The target is the nucleoid occlusion factor SlmA from Actinobacillus pleuropneumoniae serotype 7.

Target sequence: MIQPTVKMPKKSVKERQQQVLEVLIGLLNSEDGMQRVTTERLAKAVGVSEGALYRYFPSKTKMFEALIERIEQTLTGYINASKRKENTTASTVKAILYTVIEFARKNPGVTRILTGHALMFEDDQLKARVAKFFDGLEFQFANILQMSKLREGKTFEDERALAGYLVNFCEGQFLRLVRSNFSYNQHQHFEKQWALIKPLFE

Starting binder: FLNRIARLYREKARGLTPSDQEDVDQILDNRRAYYVSRAVDPAIDDPEGGDYSESTRASMLENAADLLALIEAKLRARQ

Here is the predicted structure of the unmutated complex.
Amino acid sequence: MIQPTVKMPKKSVKERQQQVLEVLIGLLNSEDGMQRVTTERLAKAVGVSEGALYRYFPSKTKMFEALIERIEQTLTGYINASKRKENTTASTVKAILYTVIEFARKNPGVTRILTGHALMFEDDQLKARVAKFFDGLEFQFANILQMSKLREGKTFEDERALAGYLVNFCEGQFLRLVRSNFSYNQHQHFEKQWALIKPLFE
Amino acid sequence: FLNRIARLYREKARGLTPSDQEDVDQILDNRRAYYVSRAVDPAIDDPEGGDYSESTRASMLENAADLLALIEAKLRARQ
Repeated sequence: MIQPTVKMPKKSVKERQQQVLEVLIGLLNSEDGMQRVTTERLAKAVGVSEGALYRYFPSKTKMFEALIERIEQTLTGYINASKRKENTTASTVKAILYTVIEFARKNPGVTRILTGHALMFEDDQLKARVAKFFDGLEFQFANILQMSKLREGKTFEDERALAGYLVNFCEGQFLRLVRSNFSYNQHQHFEKQWALIKPLFE
Repeated sequence: FLNRIARLYREKARGLTPSDQEDVDQILDNRRAYYVSRAVDPAIDDPEGGDYSESTRASMLENAADLLALIEAKLRARQ
């Protein structure tokens, strides 16, 4: 837990916003991350008053929106790195699936947001924002599949449908992680699950 | 940005086979449709992407670079 300390020049509003989001995700990652995060609890964890908290974000809904955008930025970075590293469509898809699922396993708070479990007490517009997140992941898979003919002569009957299948696979894994309170060992199953679907990308 | 990229990449792709040109056209059309849906003043196309999130902008730039690299590699292979 990080408590803000003013020893040097004042932090910008943007730096304070980042600090708030770091504390929020830390609360959601904890053993009791399914507990409701109130503005009182968040303010206490940051080390500020609730009034000060509202100077940085006008609502808890805006805090969650910013956090989802940060999650999306992080995953986009990992996807881009996988695309740079891998030489075939199949290896690129495998790397992204592995990376996305591992990110979820290592970050319970993120996964609880993406499955909606951490959003149960929040404004319904956040569910629409999570839907946009998954639309983006689907597009990334679709784009990789569409590039495949130029890259290696490989075509697919329906790139969009296959991309949707891959997103459903990720979401199913996320749900198993949350339901098991992160005791589900995806590592032990991933290679066998990949082997079953690998022929679709070859 | 999107319109300028599409124009430039279609022009470069004219050195490729008709089949590859069709593939480039389809990729550019699909990307434009997606990114327009993510950004928006609904009254205009914004090719500079002023309303795009950081994550969407990063996706746009990486995807543009990937396609250009493939077009250029295929052009070199035909020489």

Every structure and binding effect described here is computed, not measured.

## Round 1

The binder takes Y to V at position 35, D to S at position 66 and K to V at position 74. Beforehand, Y35 rests on target F139, D66 forms a salt bridge with target K83, and K74 lies against target L150 and hydrogen-bonds to its backbone.

If these swaps are applied, binding is predicted to drop sharply, so the start remains the working design. The variant cannot be placed reliably on the target, which leaves no contacts to show which swap matters.

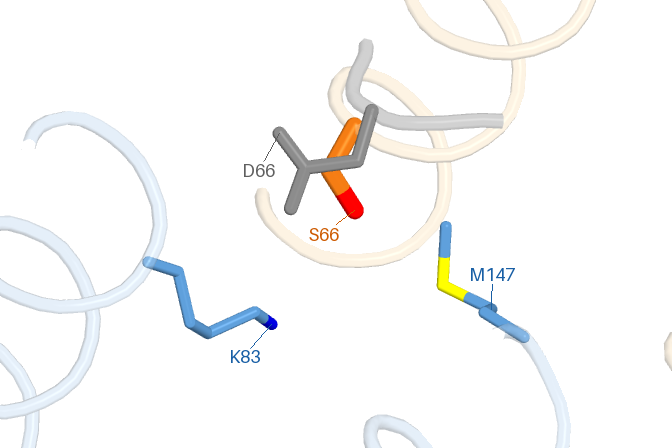
D to S at binder position 66 near target K83 and M147, with the old side chain gray, the new one orange and target residues blue. In every panel, a dashed line is a polar contact in that particular model; a bond that most other predictions lack is treated as absent in the text.

## Round 2

The swaps are A to I at position 6, R to I at position 57 and K to R at position 74. Of the old residues, only K74 steadily touches the target, at L150.

The binder's modelled hold loosens greatly, and the swaps are dropped. R74 still meets target L150 but lacks the backbone hydrogen bond, and binder D23 and V24 lose touch with that leucine. Poorer packing there may contribute, as may effects of the isoleucines on the binder's fold.

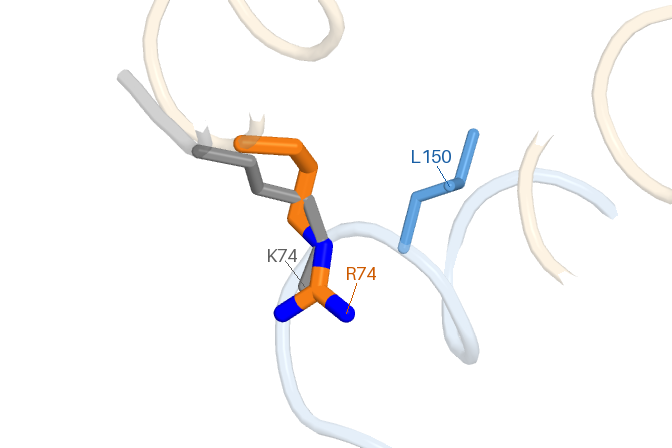
K to R at binder position 74, beside target L150.

## Round 3

This round pairs A to D at position 58 with D to Q at position 66. A58 grazes target T76 and N80, while D66 pairs with target K83.

Predicted binding improves, and this becomes the working design. D58 makes a backbone hydrogen bond to target N80, and Q66 lies against target K83. Either the added bond or glutamine's longer reach could offset the lost salt bridge.

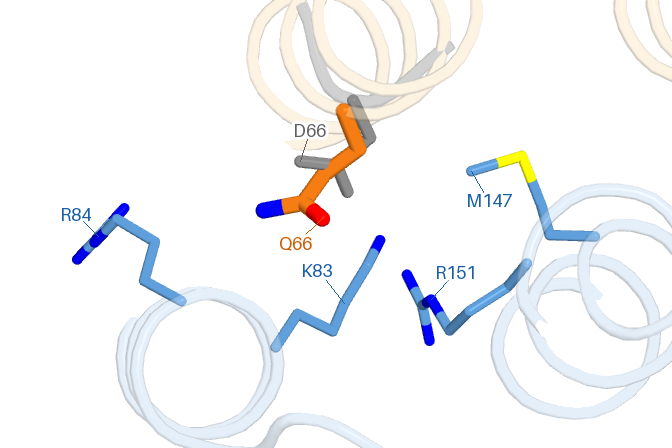
D to Q at binder position 66, among target K83, R84, M147 and R151.

## Round 4

The binder takes K to L at position 12, D to T at position 23 and R to Q at position 31. K12 has no stable target contact. D23 touches target L150 and salt-bridges K149, while R31 rests on target F139 and hydrogen-bonds to N143.

For this variant, computed affinity improves slightly, and all three swaps carry forward. T23 stays on target L150, binder D20 takes over the bridge to target K149, and Q31 keeps the arginine's contacts. Position 31 apparently needs no positive charge.

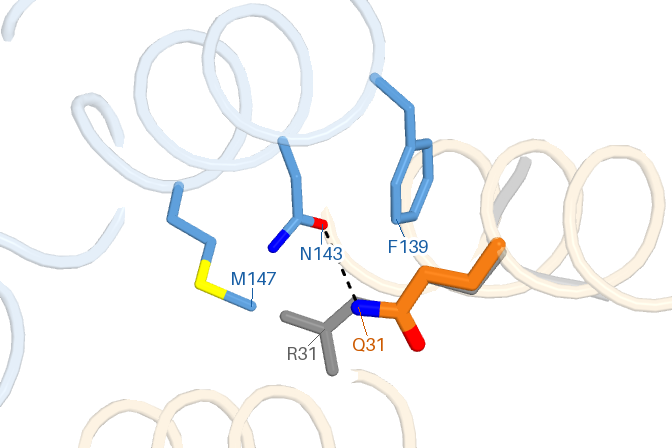
R to Q at binder position 31, with target F139, N143 and M147.

## Round 5

The swaps are R to Q at position 38 and S to A at position 55. R38 salt-bridges target E72, lies against target K132 and bonds to its backbone, and sits near the like-charged target R129. S55 hydrogen-bonds to target E69 and touches E72 and Q73.

After these swaps, the binder is expected to bind more loosely, so the working design stands. Q38 and A55 keep only the packing contacts. Losing polar links to the target's glutamates is a plausible cost.

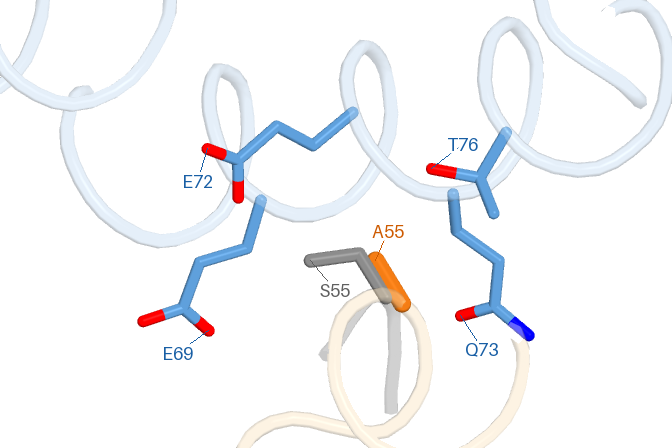
S to A at binder position 55, with target E69, E72, Q73 and T76.

## Round 6

Here S to A at position 55 comes with L to E at position 8 and Q to K at position 26. S55 contacts target E69, E72 and Q73, while L8 and Q26 have no lasting partner on the target.

Predicted affinity stays about level with the working design, which is retained. K26 salt-bridges target E159, and both the A55 backbone and binder D58 hydrogen-bond to target Q73. These gains may balance the lost bonds to target E69.

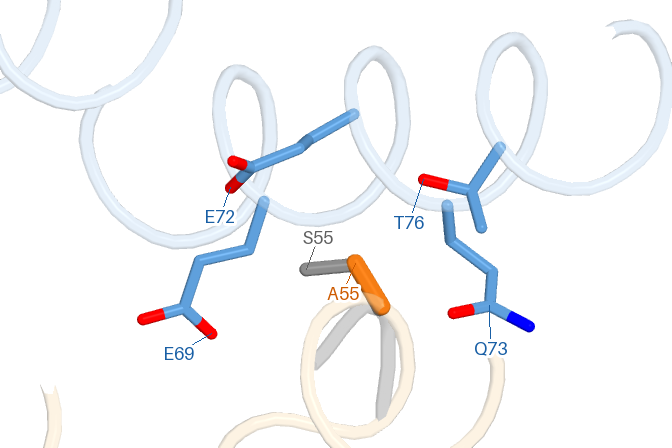
S to A at binder position 55, facing target E69, E72, Q73 and T76.

## Round 7

The binder takes R to Q at position 38, A to G at position 39 and S to A at position 55. R38 engages target E72 and K132, S55 engages target E69, E72 and Q73, and A39 sits in a loop without steady target contact.

If these swaps are applied, modelled binding goes up slightly, and all three enter the working design. Q38 only brushes target K132, while A55 and binder D58 bond to target Q73. The sole difference from round 5 is G39, which makes no steady contact itself. Glycine's flexibility may let the loop after the second helix accommodate the other swaps.

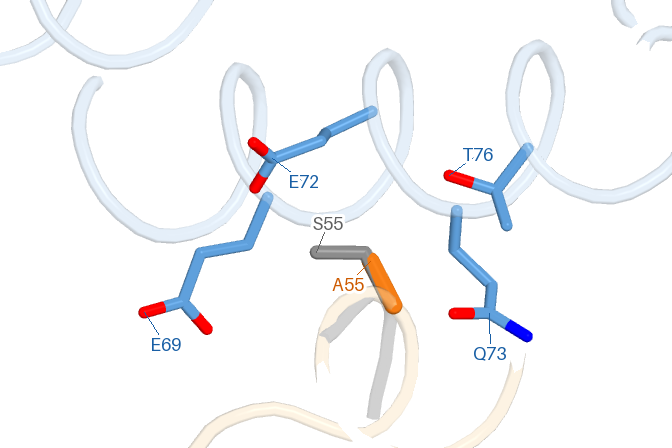
S to A at binder position 55, near target E69, E72, Q73 and T76.

## Round 8

The swaps are R to E at position 14, Q to R at position 26 and E to D at position 62. Only E62 has steady target contacts, touching N80 and salt-bridging R84.

The predicted hold loosens, and the swaps are set aside. R26 pairs with target E159. D62 bridges target K83 and R84 but no longer lies against R84, and binder D58 loses its bond to target N80. The shorter side chain may cost packing that extra charge pairs cannot replace.

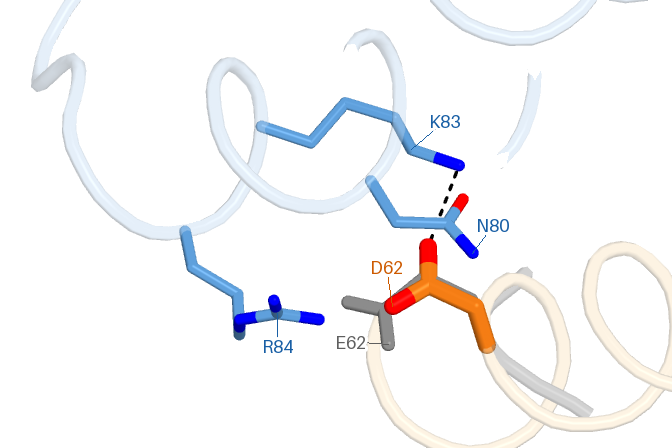
E to D at binder position 62, with target N80, K83 and R84.

## Round 9

This round combines S to W at position 19 and Y to T at position 34. S19 hydrogen-bonds to target K149, and Y34 covers target G136 and F139.

Computed binding weakens, so neither is kept. W19 hardly reaches target K149, binder D20 loses its bridge to that lysine, and T34 touches only target F139. Threonine is probably too small to cover the surface at target G136, though either swap could be responsible.

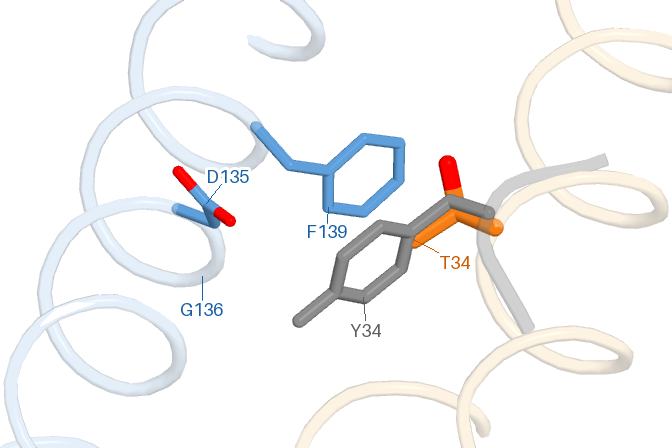
Y to T at binder position 34, with target D135, G136 and F139.

## Round 10

The swaps are Y to K at position 34 and N to F at position 63. Y34 lies over target G136 and F139, and N63 hydrogen-bonds to target K83 and N143.

For this variant, predicted affinity declines steeply, and the working design stands. K34 keeps only target F139, while F63 trades its hydrogen bonds for contact with target M147. A bulky ring among polar partners may compound the loss of the tyrosine.

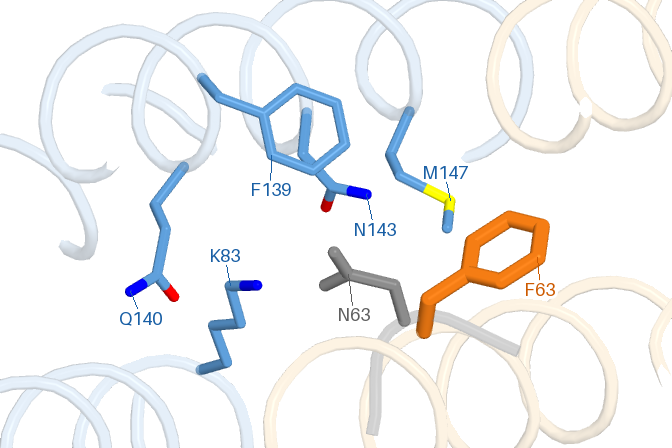
N to F at binder position 63, with target K83, N143 and M147.

## Round 11

The binder takes Q to K at position 26, N to F at position 30 and E to M at position 62. Q26 has no steady partner, N30 hydrogen-bonds to target Q146, and E62 engages target N80 and R84.

Afterward, it is expected to bind much as before, and nothing carries forward. K26 pairs with target E159, F30 spreads over target F139, A142, Q146 and R160, and M62 lies along target N80, K83 and R84. The new contacts may merely repay the polar bonds given up.

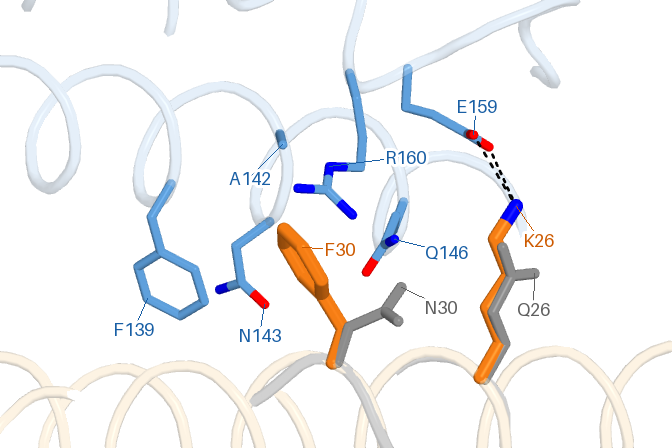
N to F at binder position 30 and Q to K at position 26, with target F139, A142, Q146, E159 and R160.

## Round 12

The swaps are E to Y at position 54, N to S at position 63 and K to M at position 74. E54 grazes target Q73, N63 bonds to target K83 and N143, and K74 rests on target L150.

Modelled affinity stays roughly level, leaving the working design unchanged. Y54 leans on target Q73, S63 keeps the bond to target N143, and M74 still meets target L150. Serine and methionine seem to preserve much of the old residues' roles.

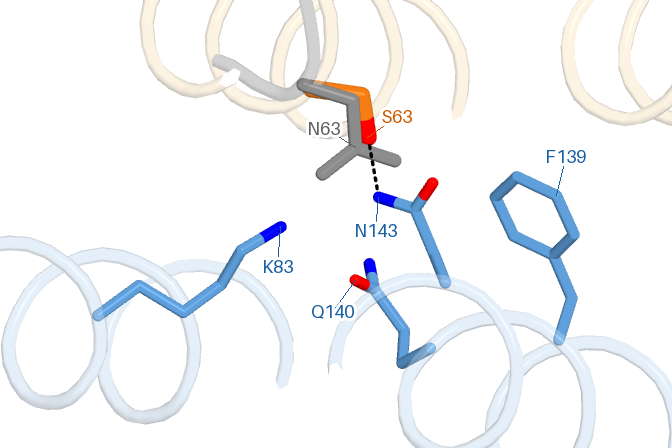
N to S at binder position 63, with target K83, F139, Q140 and N143.

## Round 13

This round brings A to K at position 6, A to T at position 55 and Q to E at position 66. A6 has no steady contact, A55 meets target E72 and Q73, and Q66 touches target K83 and M147 and hydrogen-bonds to R151.

If these are applied, predicted binding goes down, so they are dropped. T55 bonds to target E69 and E66 salt-bridges target K83 and R151, but binder D58 loses its bonds to target Q73 and N80. Branched threonine may shift the helix. As round 3 also suggests, an acid at position 66 need not beat glutamine.

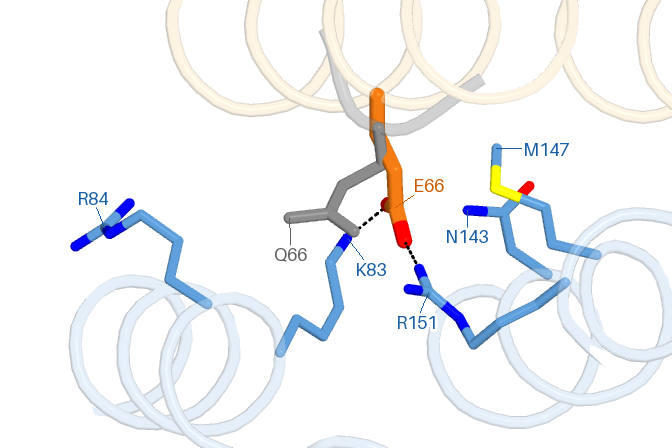
Q to E at binder position 66, with target K83, M147 and R151.

## Round 14

The swaps are Y to I at position 35, Q to D at position 38 and E to D at position 62. Y35 rests on target F139, Q38 skims target K132, and E62 engages target N80 and R84.

The computed hold loosens greatly, and the working design stays. I35 loses steady target contact, while D38 bridges target K132 and D62 bridges target K83 and R84. Lost packing, aromatic at position 35 and aliphatic at 62, probably outweighs the added salt bridges.

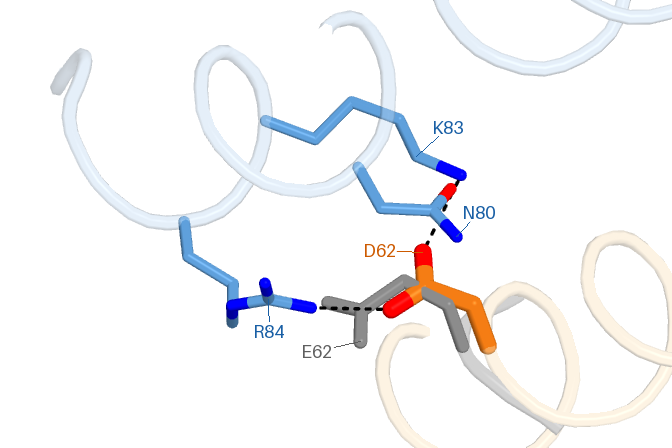
E to D at binder position 62, beside target N80, K83 and R84.

## Round 15

The binder takes A to H at position 55 and D to Q at position 58. A55 meets target E72 and Q73, and D58 bonds to target Q73 and N80.

Predicted binding weakens, and neither swap is kept. H55 adds a hydrogen bond to target E72 and contact with T76, but Q58 only grazes target N80. The aspartate's lost bonds may be the cost, or histidine may crowd the helix.

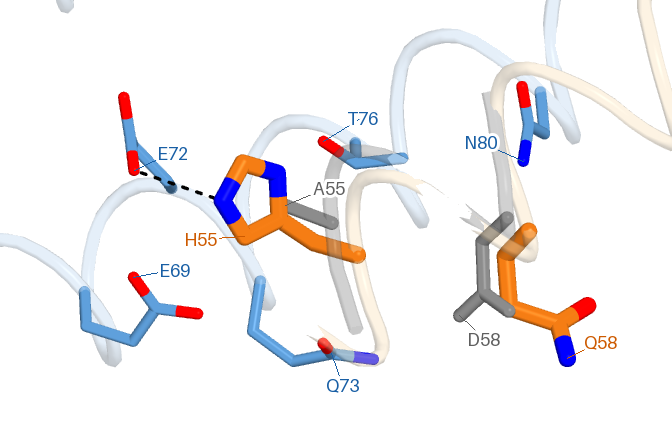
A to H at binder position 55 and D to Q at position 58, with target E72, Q73, T76 and N80.

## Round 16

The swaps are Y to Q at position 35, E to Y at position 62 and N to V at position 63. Y35 touches target F139, E62 salt-bridges target R84, and N63 bonds to target K83 and N143.

For this variant, modelled affinity declines, and it is set aside. Q35 has no steady contact, Y62 lies along target N80, K83 and R84 and bonds to the R84 backbone, and V63 touches target N143 without a hydrogen bond. Losing the ring at position 35 is again a suspect, though not in isolation.

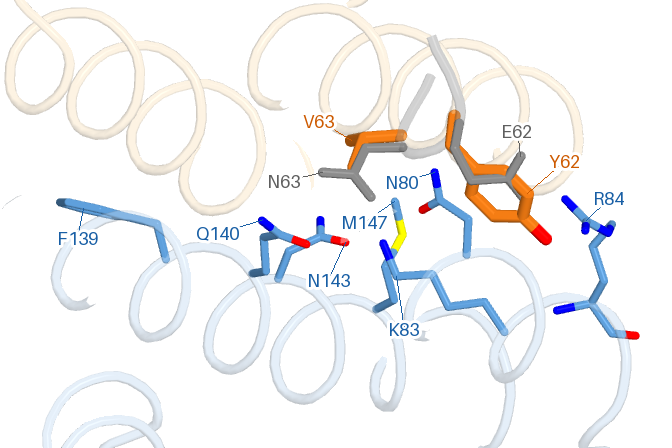
E to Y at binder position 62 and N to V at position 63, with target N80, K83, R84 and N143.

## Round 17

This round combines Q to H at position 31, R to Y at position 32 and Q to R at position 38. Q31 contacts target F139 and N143, R32 has no steady partner, and Q38 skims target K132.

After these swaps, the binder is predicted to bind about as before, so the working design holds. H31 reproduces the glutamine's contacts, and Y32 finds no partner. R38 regains its links to target E72 and K132, perhaps offset by repulsion from that lysine.

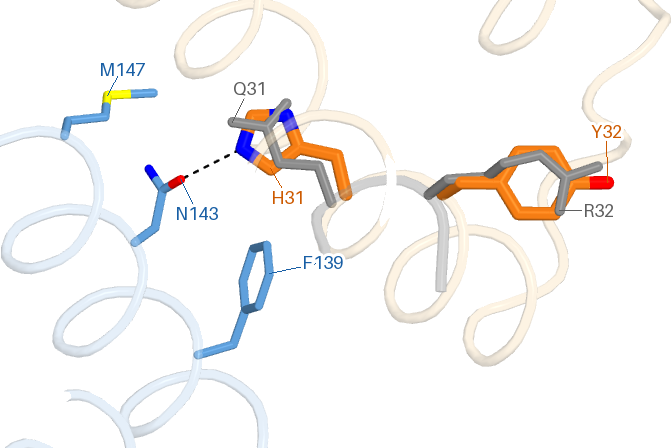
Q to H at binder position 31 and R to Y at position 32, with target F139, N143 and M147.

## Round 18

The swaps are N to Y at position 30, D to A at position 58 and N to A at position 63. N30 bonds to target Q146, D58 to target Q73 and N80, and N63 to target K83 and N143.

Computed affinity stays about level, and the swaps are not kept. Y30 covers target F139, A142, Q146 and R160, A58 retains the backbone bond to target N80, and A63 only brushes target N143 and M147. The ring's packing may compensate for the lost side-chain bonds.

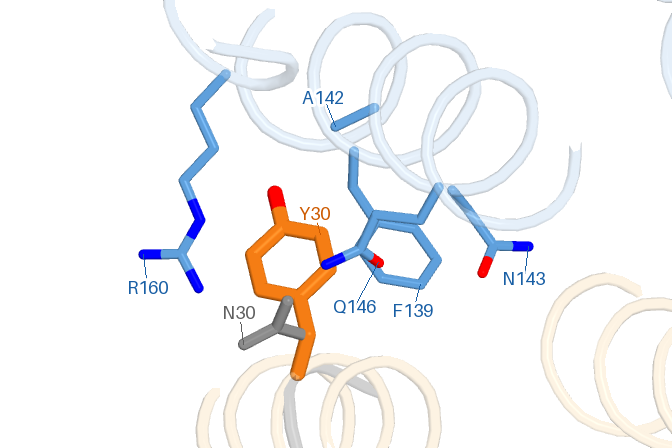
N to Y at binder position 30, with target F139, A142, Q146 and R160.

## What the predictions favor

The best design is the working design from round 7, which carries the swaps of rounds 3, 4 and 7 and is predicted to bind far better than the start.

Final binder: FLNRIARLYRELARGLTPSDQETVDQILDNQRAYYVSQGVDPAIDDPEGGDYSEATRDSMLENAAQLLALIEAKLRARQ

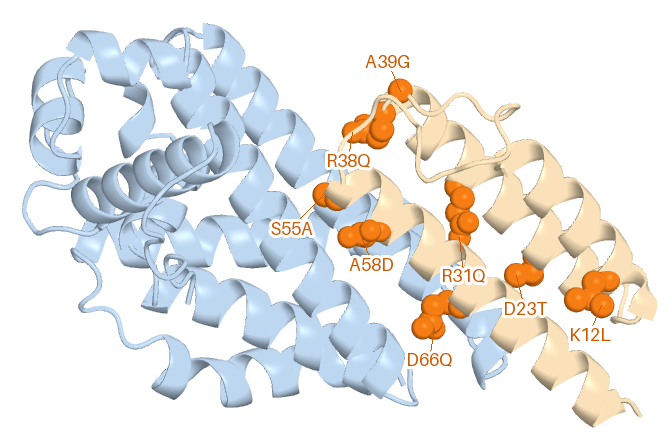
The final complex, with the target pale blue, the binder pale orange and side chains that differ from the start as orange spheres.

Because swaps come in groups, preferences at single positions are inferences. On the binder's second helix, the predictions favor tyrosines at positions 34 and 35 over target G136 and F139. Position 31 suits a residue such as glutamine or histidine that both touches target F139 and bonds to N143, while position 30 accepts asparagine or an aromatic ring. Binder S19 and D20 supply polar partners for target K149, and binder T23, V24, I27, L70 and K74 surround the nonpolar patch at target M147 and L150. Glycine is favored at loop position 39 alongside binder Q38 and A55.

On the third helix, the predictions favor a small residue at position 55, aspartate at 58 for target Q73 and N80, and a side chain at 62 long enough to lie along target R84. Position 63 suits a compact residue, preferably able to bond to target N143, and position 66 suits neutral glutamine among target K83, M147 and R151.

The predictions disfavor variants that remove either tyrosine, put bulk at positions 19, 55 or 63, or shorten position 62 to aspartate. Added salt bridges do not rescue designs that give up existing packing and hydrogen bonds.